Designing an antibody against a bacterial carrier domain

How do you hold a small protein whose surface mixes oily side chains with polar ones? Nonpolar groups gain from being covered, but an acid, a histidine or a serine gives up water when buried and generally needs a partner in return. That is the problem posed by our target, a carrier domain-containing protein from Gammaproteobacteria, and our binder is an antibody Fv. All the structures and binding effects here are computed predictions, not measurements.

The target sequence is: MNIATVVNSVIGELTDFEIDRITEQTLISDIHLVSLDYVSIQVALKKELGISIDVNKLPTANLNTIGEFYQFCREASV

The starting design is: VH: QVQLQESGPGLVAPSQSLSITCTVSGFSLTSYDVNWVRQPPGKGLEWLGMIYVKGITYYNSALKSRLSISKDNSKSQVFLKMNSLHTDDTARYYCAREYWFILDYWGQGTTLTVSS VL: DIVLTQSPASLSASVGETVTITCRASGNIFNLLAWYQQKQGKSPQLLVYYASNLEDGVPSRFSGSGSGTQYSLKINSLQPEDFGSYYCQHILQPPYTFGGGTKLEIK

Structure prediction before any mutation:
Amino acid sequence: MNIATVVNSVIGELTDFEIDRITEQTLISDIHLVSLDYVSIQVALKKELGISIDVNKLPTANLNTIGEFYQFCREASV
Amino acid sequence: QVQLQESGPGLVAPSQSLSITCTVSGFSLTSYDVNWVRQPPGKGLEWLGMIYVKGITYYNSALKSRLSISKDNSKSQVFLKMNSLHTDDTARYYCAREYWFILDYWGQGTTLTVSS
Amino acid sequence: DIVLTQSPASLSASVGETVTITCRASGNIFNLLAWYQQKQGKSPQLLVYYASNLEDGVPSRFSGSGSGTQYSLKINSLQPEDFGSYYCQHILQPPYTFGGGTKLEIK
Repeated sequence: MNIATVVNSVIGELTDFEIDRITEQTLISDIHLVSLDYVSIQVALKKELGISIDVNKLPTANLNTIGEFYQFCREASV
Repeated sequence: QVQLQESGPGLVAPSQSLSITCTVSGFSLTSYDVNWVRQPPGKGLEWLGMIYVKGITYYNSALKSRLSISKDNSKSQVFLKMNSLHTDDTARYYCAREYWFILDYWGQGTTLTVSS
Repeated sequence: DIVLTQSPASLSASVGETVTITCRASGNIFNLLAWYQQKQGKSPQLLVYYASNLEDGVPSRFSGSGSGTQYSLKINSLQPEDFGSYYCQHILQPPYTFGGGTKLEIK
């Protein structure tokens, strides 16, 4: 199971967004996540992959696309 | 340079409707959400609502039946409409840019007075 | 809706003093809290985001802390330019309610 699979599964559980349409170029703003959704993603990444992302770093990470969010998660794993 | 500027009617009679325009520059409404906040004279801040980049809106629970937020991306404008005004709606009205749920840039605000 | 209870409602202090303003949430907000400063006659300005991160340009004498339902803004060594009003806001999910505010008057 990889980062994109875990993240997209949470998005599909918490939003109406069609996860089959998500590509790395999909804008984060199009998914309409609220802060609580990012907390849920943080929990899921920790549970499924042992990855601890820091929600407090989101404003300074300059993230626009979901692909960039996946990379943010990958960088947290190292 | 990020700027937001509100413009509205200034004075409105009770039972009428309010329309305030937020004109933005230095950023695109296709990339950032916008929130509306008001402040009655001598009182605190009250969150009114917001519009997401793709047009989904959320409103203050107590005011939801009277509020409508919309935007025109090509004109860089966000609109606040409030129906059925009463004197308690007298306040300074702000629009603010939201980035990662934080209101990082605010307009100067525009004052609405509701008086007969 | 999350209710934020801010205290004190008003406060007088002298230049050089240290003050603490508190914000209590009606439920866990997971450090998703912002603090704003509003100087008299001006728009609010962001001071602290996500409970403890200082916005760029904010003096280091400001600090935010807290977790769960209890949050604080601390201002060390008050300066004349610090007077005004301070507001907390939760950013968990809409509606994004504000605390009632704290008016800080400097003697």

Numbering runs sequentially along each chain, without an antibody numbering scheme. Binder residues are marked heavy or light, and all others belong to the target.

The site is mostly helical. The heavy chain meets S29, D30 and a loop running from H32 to V34, and its CDR-H3 reaches I28, Y38, L58 and P59. The light chain covers S35, L36, V39, V55 and N56, and shares P59. Each round modifies the best design so far and is compared with it.

Round 1. Light Y50E comes out behind in the prediction. The tyrosine, in CDR-L2, lies against V55, N56 and P59, and with glutamate the complex can no longer be modelled reliably. A charged side chain is probably a poor cover for valine and proline, so the tyrosine stays.

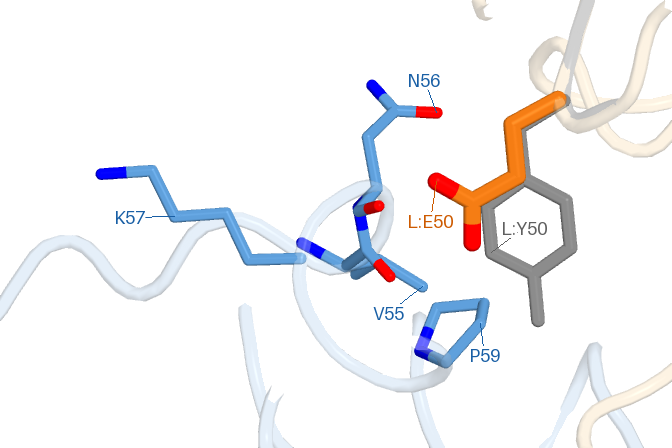
Light Y50E near V55, N56 and P59, with the variant laid onto the earlier pose, the old side chain gray, the new one orange and target residues blue. Each close-up shows one of several predicted models, with close polar atoms joined by dashes; the description keeps to bonds found in a majority of the models.

Round 2. Heavy W100F is predicted to diminish binding. This CDR-H3 tryptophan spans I28, Y38, L58 and P59. Phenylalanine is still aromatic, yet the variant's placement is uncertain, which suggests that a single ring is too small for this hydrophobic patch.

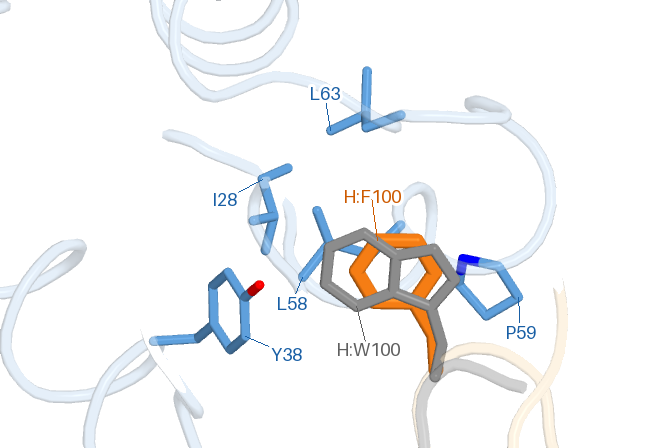
Heavy W100F beside I28, Y38, L58 and P59.

Round 3. With light P94E, the design falls behind in the prediction. The CDR-L3 proline rests on V34, whereas the glutamate variant has no dependable pose. Putting a charge beside valine may be the cost, or loosening a loop that proline restrains.

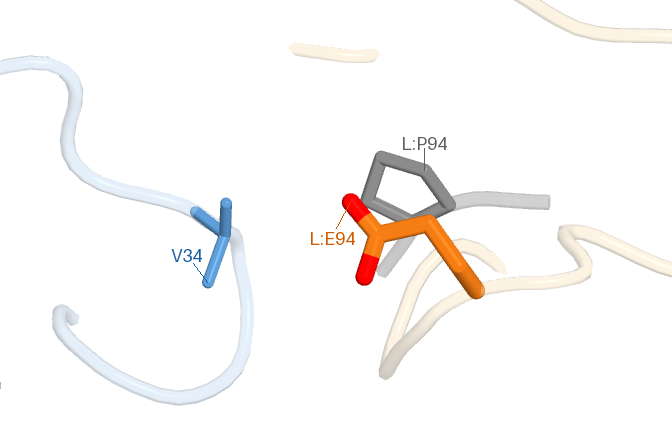
Light P94E beside V34.

Round 4. Heavy I56Y together with light Y50E is predicted to weaken binding. The CDR-H2 isoleucine touches H32, but the new contacts cannot be trusted enough to read. Since light Y50E has that effect alone, we learn little about tyrosine at heavy 56, and we keep neither substitution.

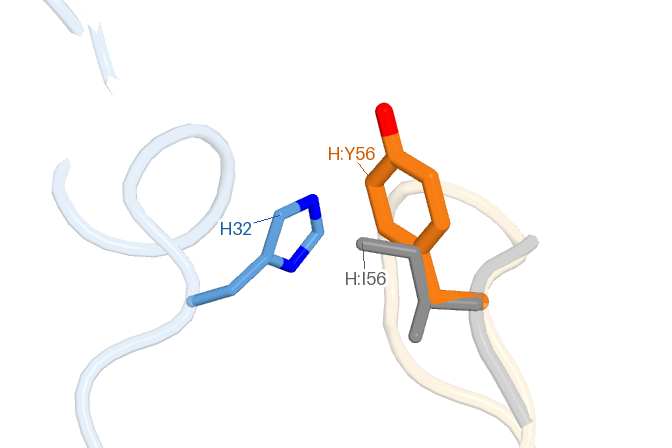
Heavy I56Y near H32, with the variant laid onto the earlier pose.

Round 5. Light Q93E leaves predicted binding about level. Glutamine and glutamate alike only graze V34 and L36, so the charge can presumably stay in water, even right next to light P94. With nothing gained, the glutamine remains.

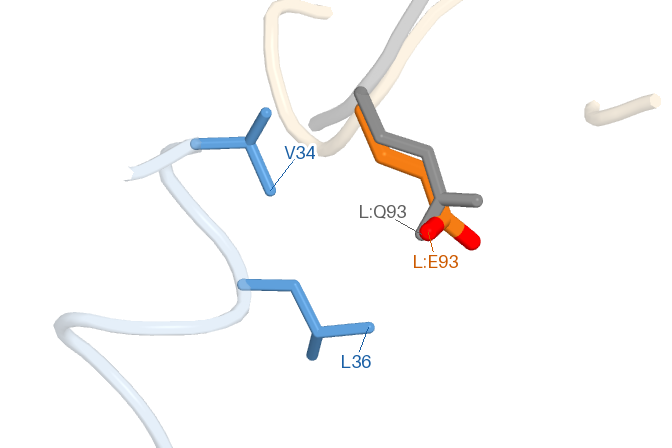
Light Q93E near V34 and L36.

Round 6. Heavy W100M comes out behind in the prediction. The tryptophan's fit against I28, Y38, L58 and P59 again gives way to an uncertain pose. Methionine is hydrophobic, as phenylalanine is, so the patch seems to need the breadth of the indole ring as well.

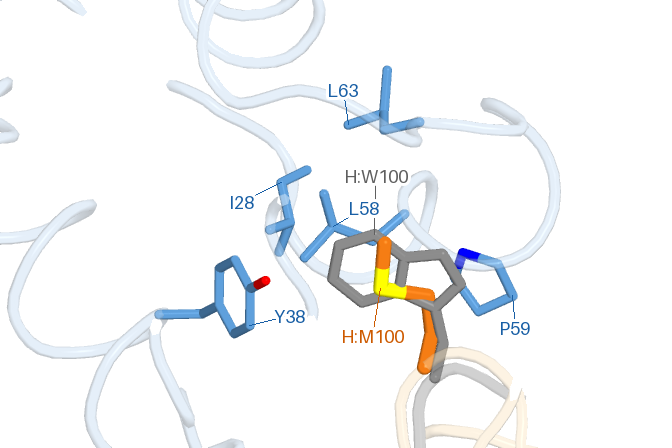
Heavy W100M beside I28, Y38, L58 and P59.

Round 7. Heavy I102V makes little difference to predicted binding. Neither side chain holds a lasting contact from this CDR-H3 position. Elsewhere, light F30 picks up L36, while heavy W100 loses I28 and light P94 loses V34. The starting design is still the best design so far.

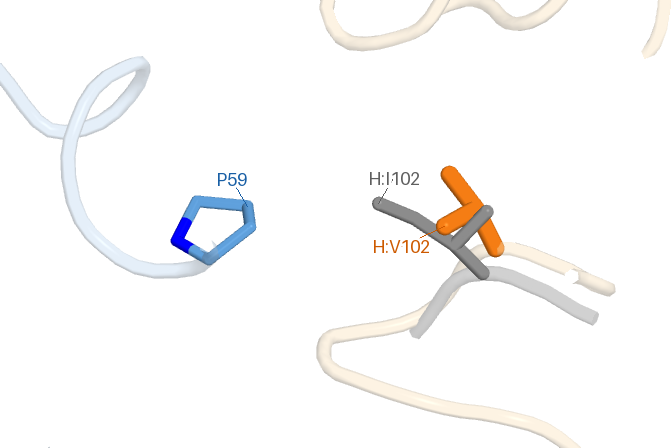
Heavy I102V near P59.

Round 8. Light L32F is predicted to boost binding. The CDR-L1 leucine reaches only S35, while phenylalanine keeps that contact and extends to V39 and V55. The larger ring probably shields nonpolar surface that leucine leaves open. We carry it forward.

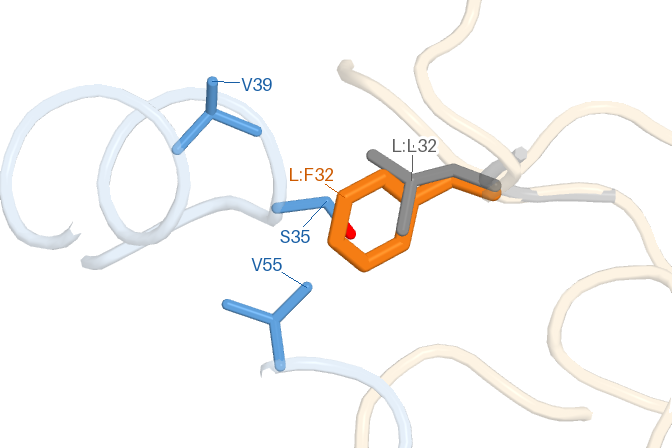
Light L32F beside S35, V39 and V55.

Round 9. Heavy Y52W and light N31Y together come out ahead in the prediction. In CDR-H2, the tyrosine sits against H32, whereas tryptophan lies along D30, I31 and H32 and hydrogen-bonds to the S29 backbone. In CDR-L1, an asparagine that just brushes N56 becomes a tyrosine resting on V55, and light N53 gains a hydrogen bond to N56. Both larger rings cover more of the target, and we cannot divide the credit. Both join the best design so far.

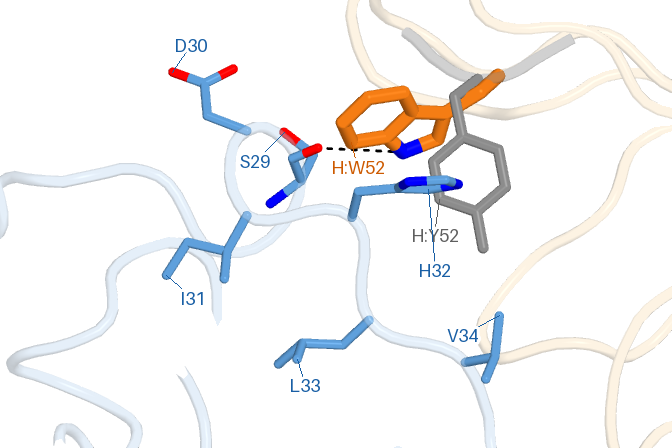
Heavy Y52W beside S29, D30, I31 and H32.

Round 10. Light Y31W with light Y50S is predicted to diminish binding. The tryptophan leaves V55 and only skims N56, while the serine keeps N56 but gives up V55 and P59. Heavy Y99 and heavy I102, which by now both touch P59, lose it too. Light Y49 gains T60, and light N53 shifts its hydrogen bond to the N56 backbone. Uncovering valine and proline is a plausible cause, though either substitution could be responsible. Both tyrosines stay.

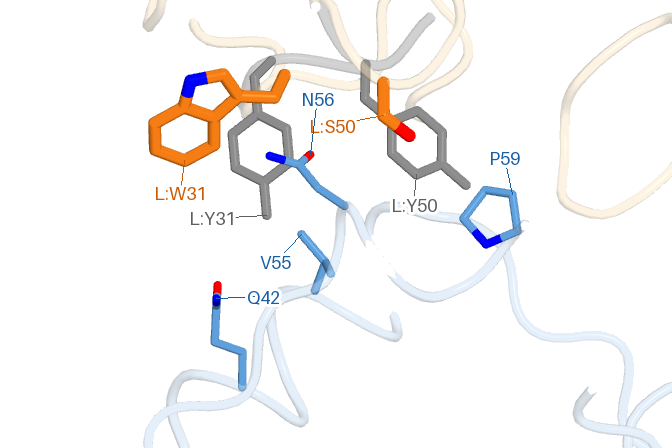
Light Y50S and light Y31W near V55, N56 and P59.

Round 11. Heavy D33P moves the design ahead in the prediction. Neither residue at this CDR-H1 position makes a steady contact with the target, so contacts do not explain the gain. Proline might stiffen the loop, or removing the charge might help. We keep it.

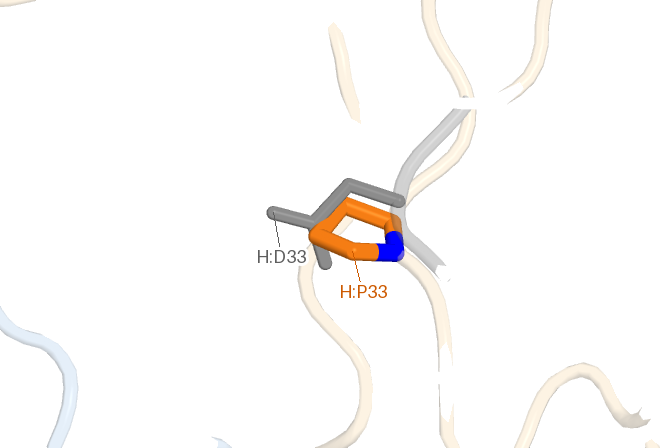
Heavy D33P, with no target residue close enough to be drawn.

Round 12. Heavy K54G with light F32L lands far behind in the prediction. Glycine removes the CDR-H2 lysine's salt bridge with D30, and leucine retreats from V39 and V55 to S35 alone. Heavy Y58 also loses its packing and hydrogen bond with H32, and heavy I102 loses P59, although light L92 gains a backbone hydrogen bond to S35. Round 8 suggests that the leucine accounts for some of the drop, but the lysine's share is not isolated. Neither substitution is kept.

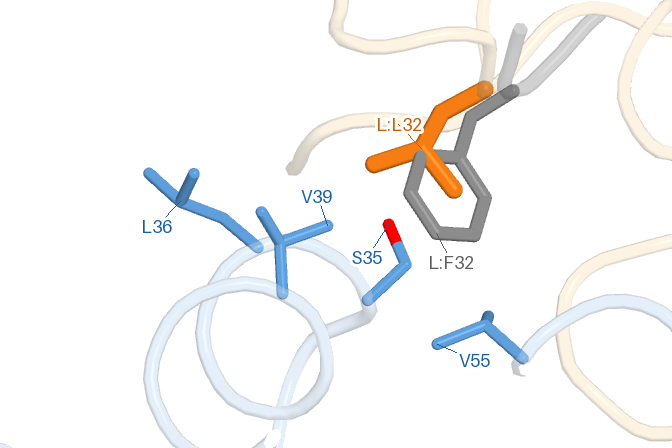
Light F32L beside S35, V39 and V55.

Round 13. For heavy I102L, predicted binding is essentially unchanged. Leucine meets P59 as isoleucine does, though heavy Y99 loses a hydrogen bond to the P59 backbone. Taken with the valine result, this position seems tolerant of similar aliphatic side chains. Isoleucine stays.

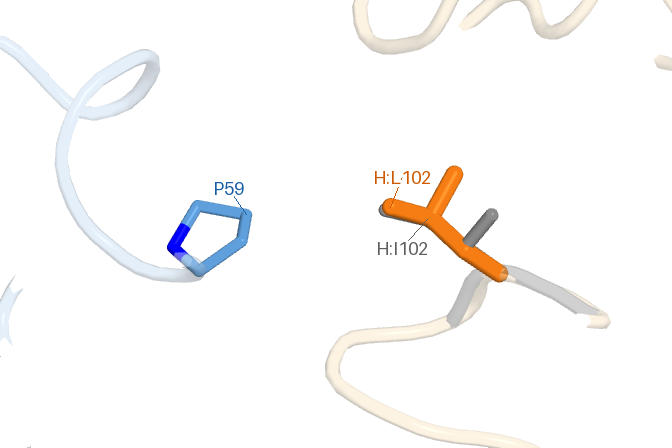
Heavy I102L beside P59.

Round 14. Heavy I56P and heavy Y58E are together predicted to boost binding. Proline keeps the isoleucine's contact with H32, while glutamate gives up the tyrosine's packing and hydrogen bond there. Meanwhile, heavy K54 settles against H32 and gains a backbone hydrogen bond to it. A reshaped CDR-H2 may more than repay the lost tyrosine, but neither substitution is tested alone. Both go forward.

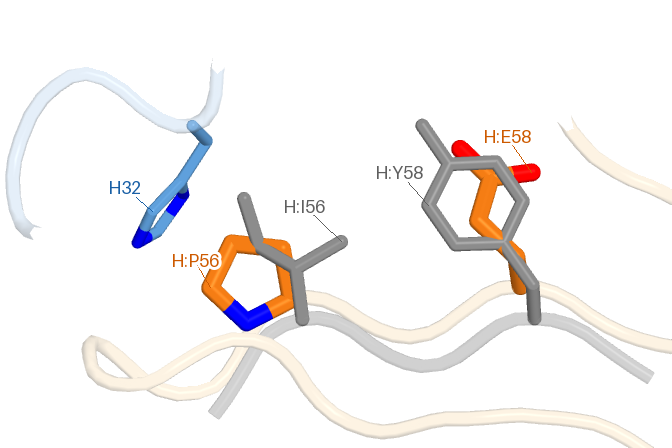
Heavy I56P and heavy Y58E near H32.

Round 15. Heavy P56F with light F30D is predicted to diminish binding sharply. Phenylalanine still touches H32, but the backbone hydrogen bond from heavy K54 disappears. In CDR-L1, aspartate hardly reaches V39, which the ring had covered. A changed loop shape and a charge beside valine could each contribute, and we keep neither substitution.

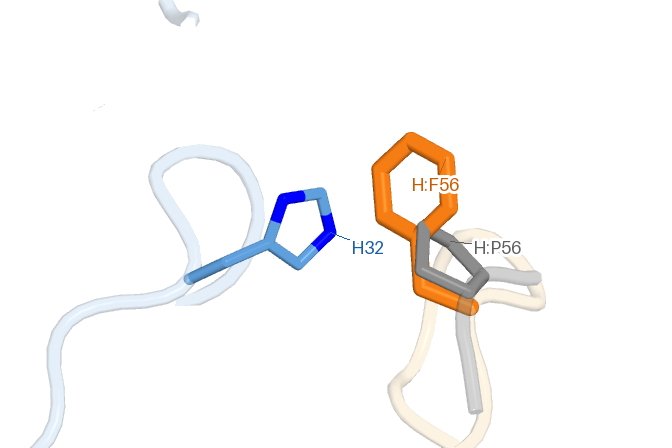
Heavy P56F beside H32.

The best design overall is the one from round 14, with a confidently modelled interface and predicted binding far ahead of the start. It carries heavy D33P, Y52W, I56P and Y58E, and light N31Y and L32F.

Its sequence is: VH: QVQLQESGPGLVAPSQSLSITCTVSGFSLTSYPVNWVRQPPGKGLEWLGMIWVKGPTEYNSALKSRLSISKDNSKSQVFLKMNSLHTDDTARYYCAREYWFILDYWGQGTTLTVSS VL: DIVLTQSPASLSASVGETVTITCRASGNIFYFLAWYQQKQGKSPQLLVYYASNLEDGVPSRFSGSGSGTQYSLKINSLQPEDFGSYYCQHILQPPYTFGGGTKLEIK

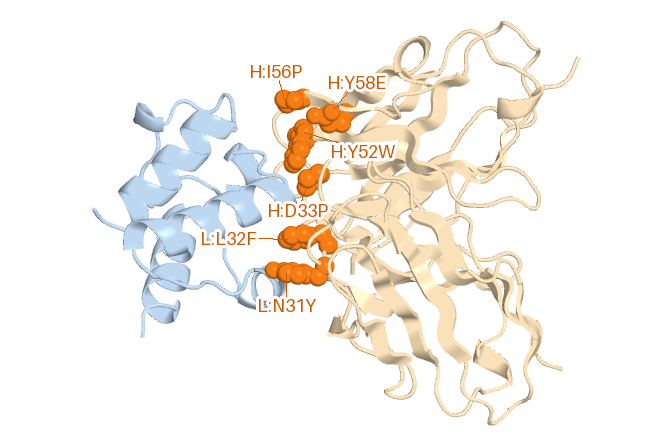
The final complex, with the target pale blue, the binder pale orange and side chains that differ from the start as orange spheres.

So what does this target want? The predictions favor broad aromatic cover for its nonpolar surface: tryptophan at heavy 100 over I28, Y38, L58 and P59, phenylalanine at light 32 over V39 and V55, and tyrosine at light 50 against N56 and P59. Heavy F101, heavy Y99 and light F30 add further rings, and the backbone of light 91 and 92 hydrogen-bonds to the target around S35, though none of these is tested alone.

Around D30 and H32, the favored arrangement is tryptophan at heavy 52, a salt-bridging lysine at heavy 54 and proline at heavy 56. That evidence comes from paired substitutions, as does the support for light Y31 and heavy E58. Proline is also favored at heavy 33, away from the contacts.

The predictions argue against shrinking the central rings, and against acids at light 50, light 94 and possibly light 30, which face nonpolar residues. They leave more freedom at the margins, where light 93 accepts glutamate and heavy 102 accepts valine or leucine.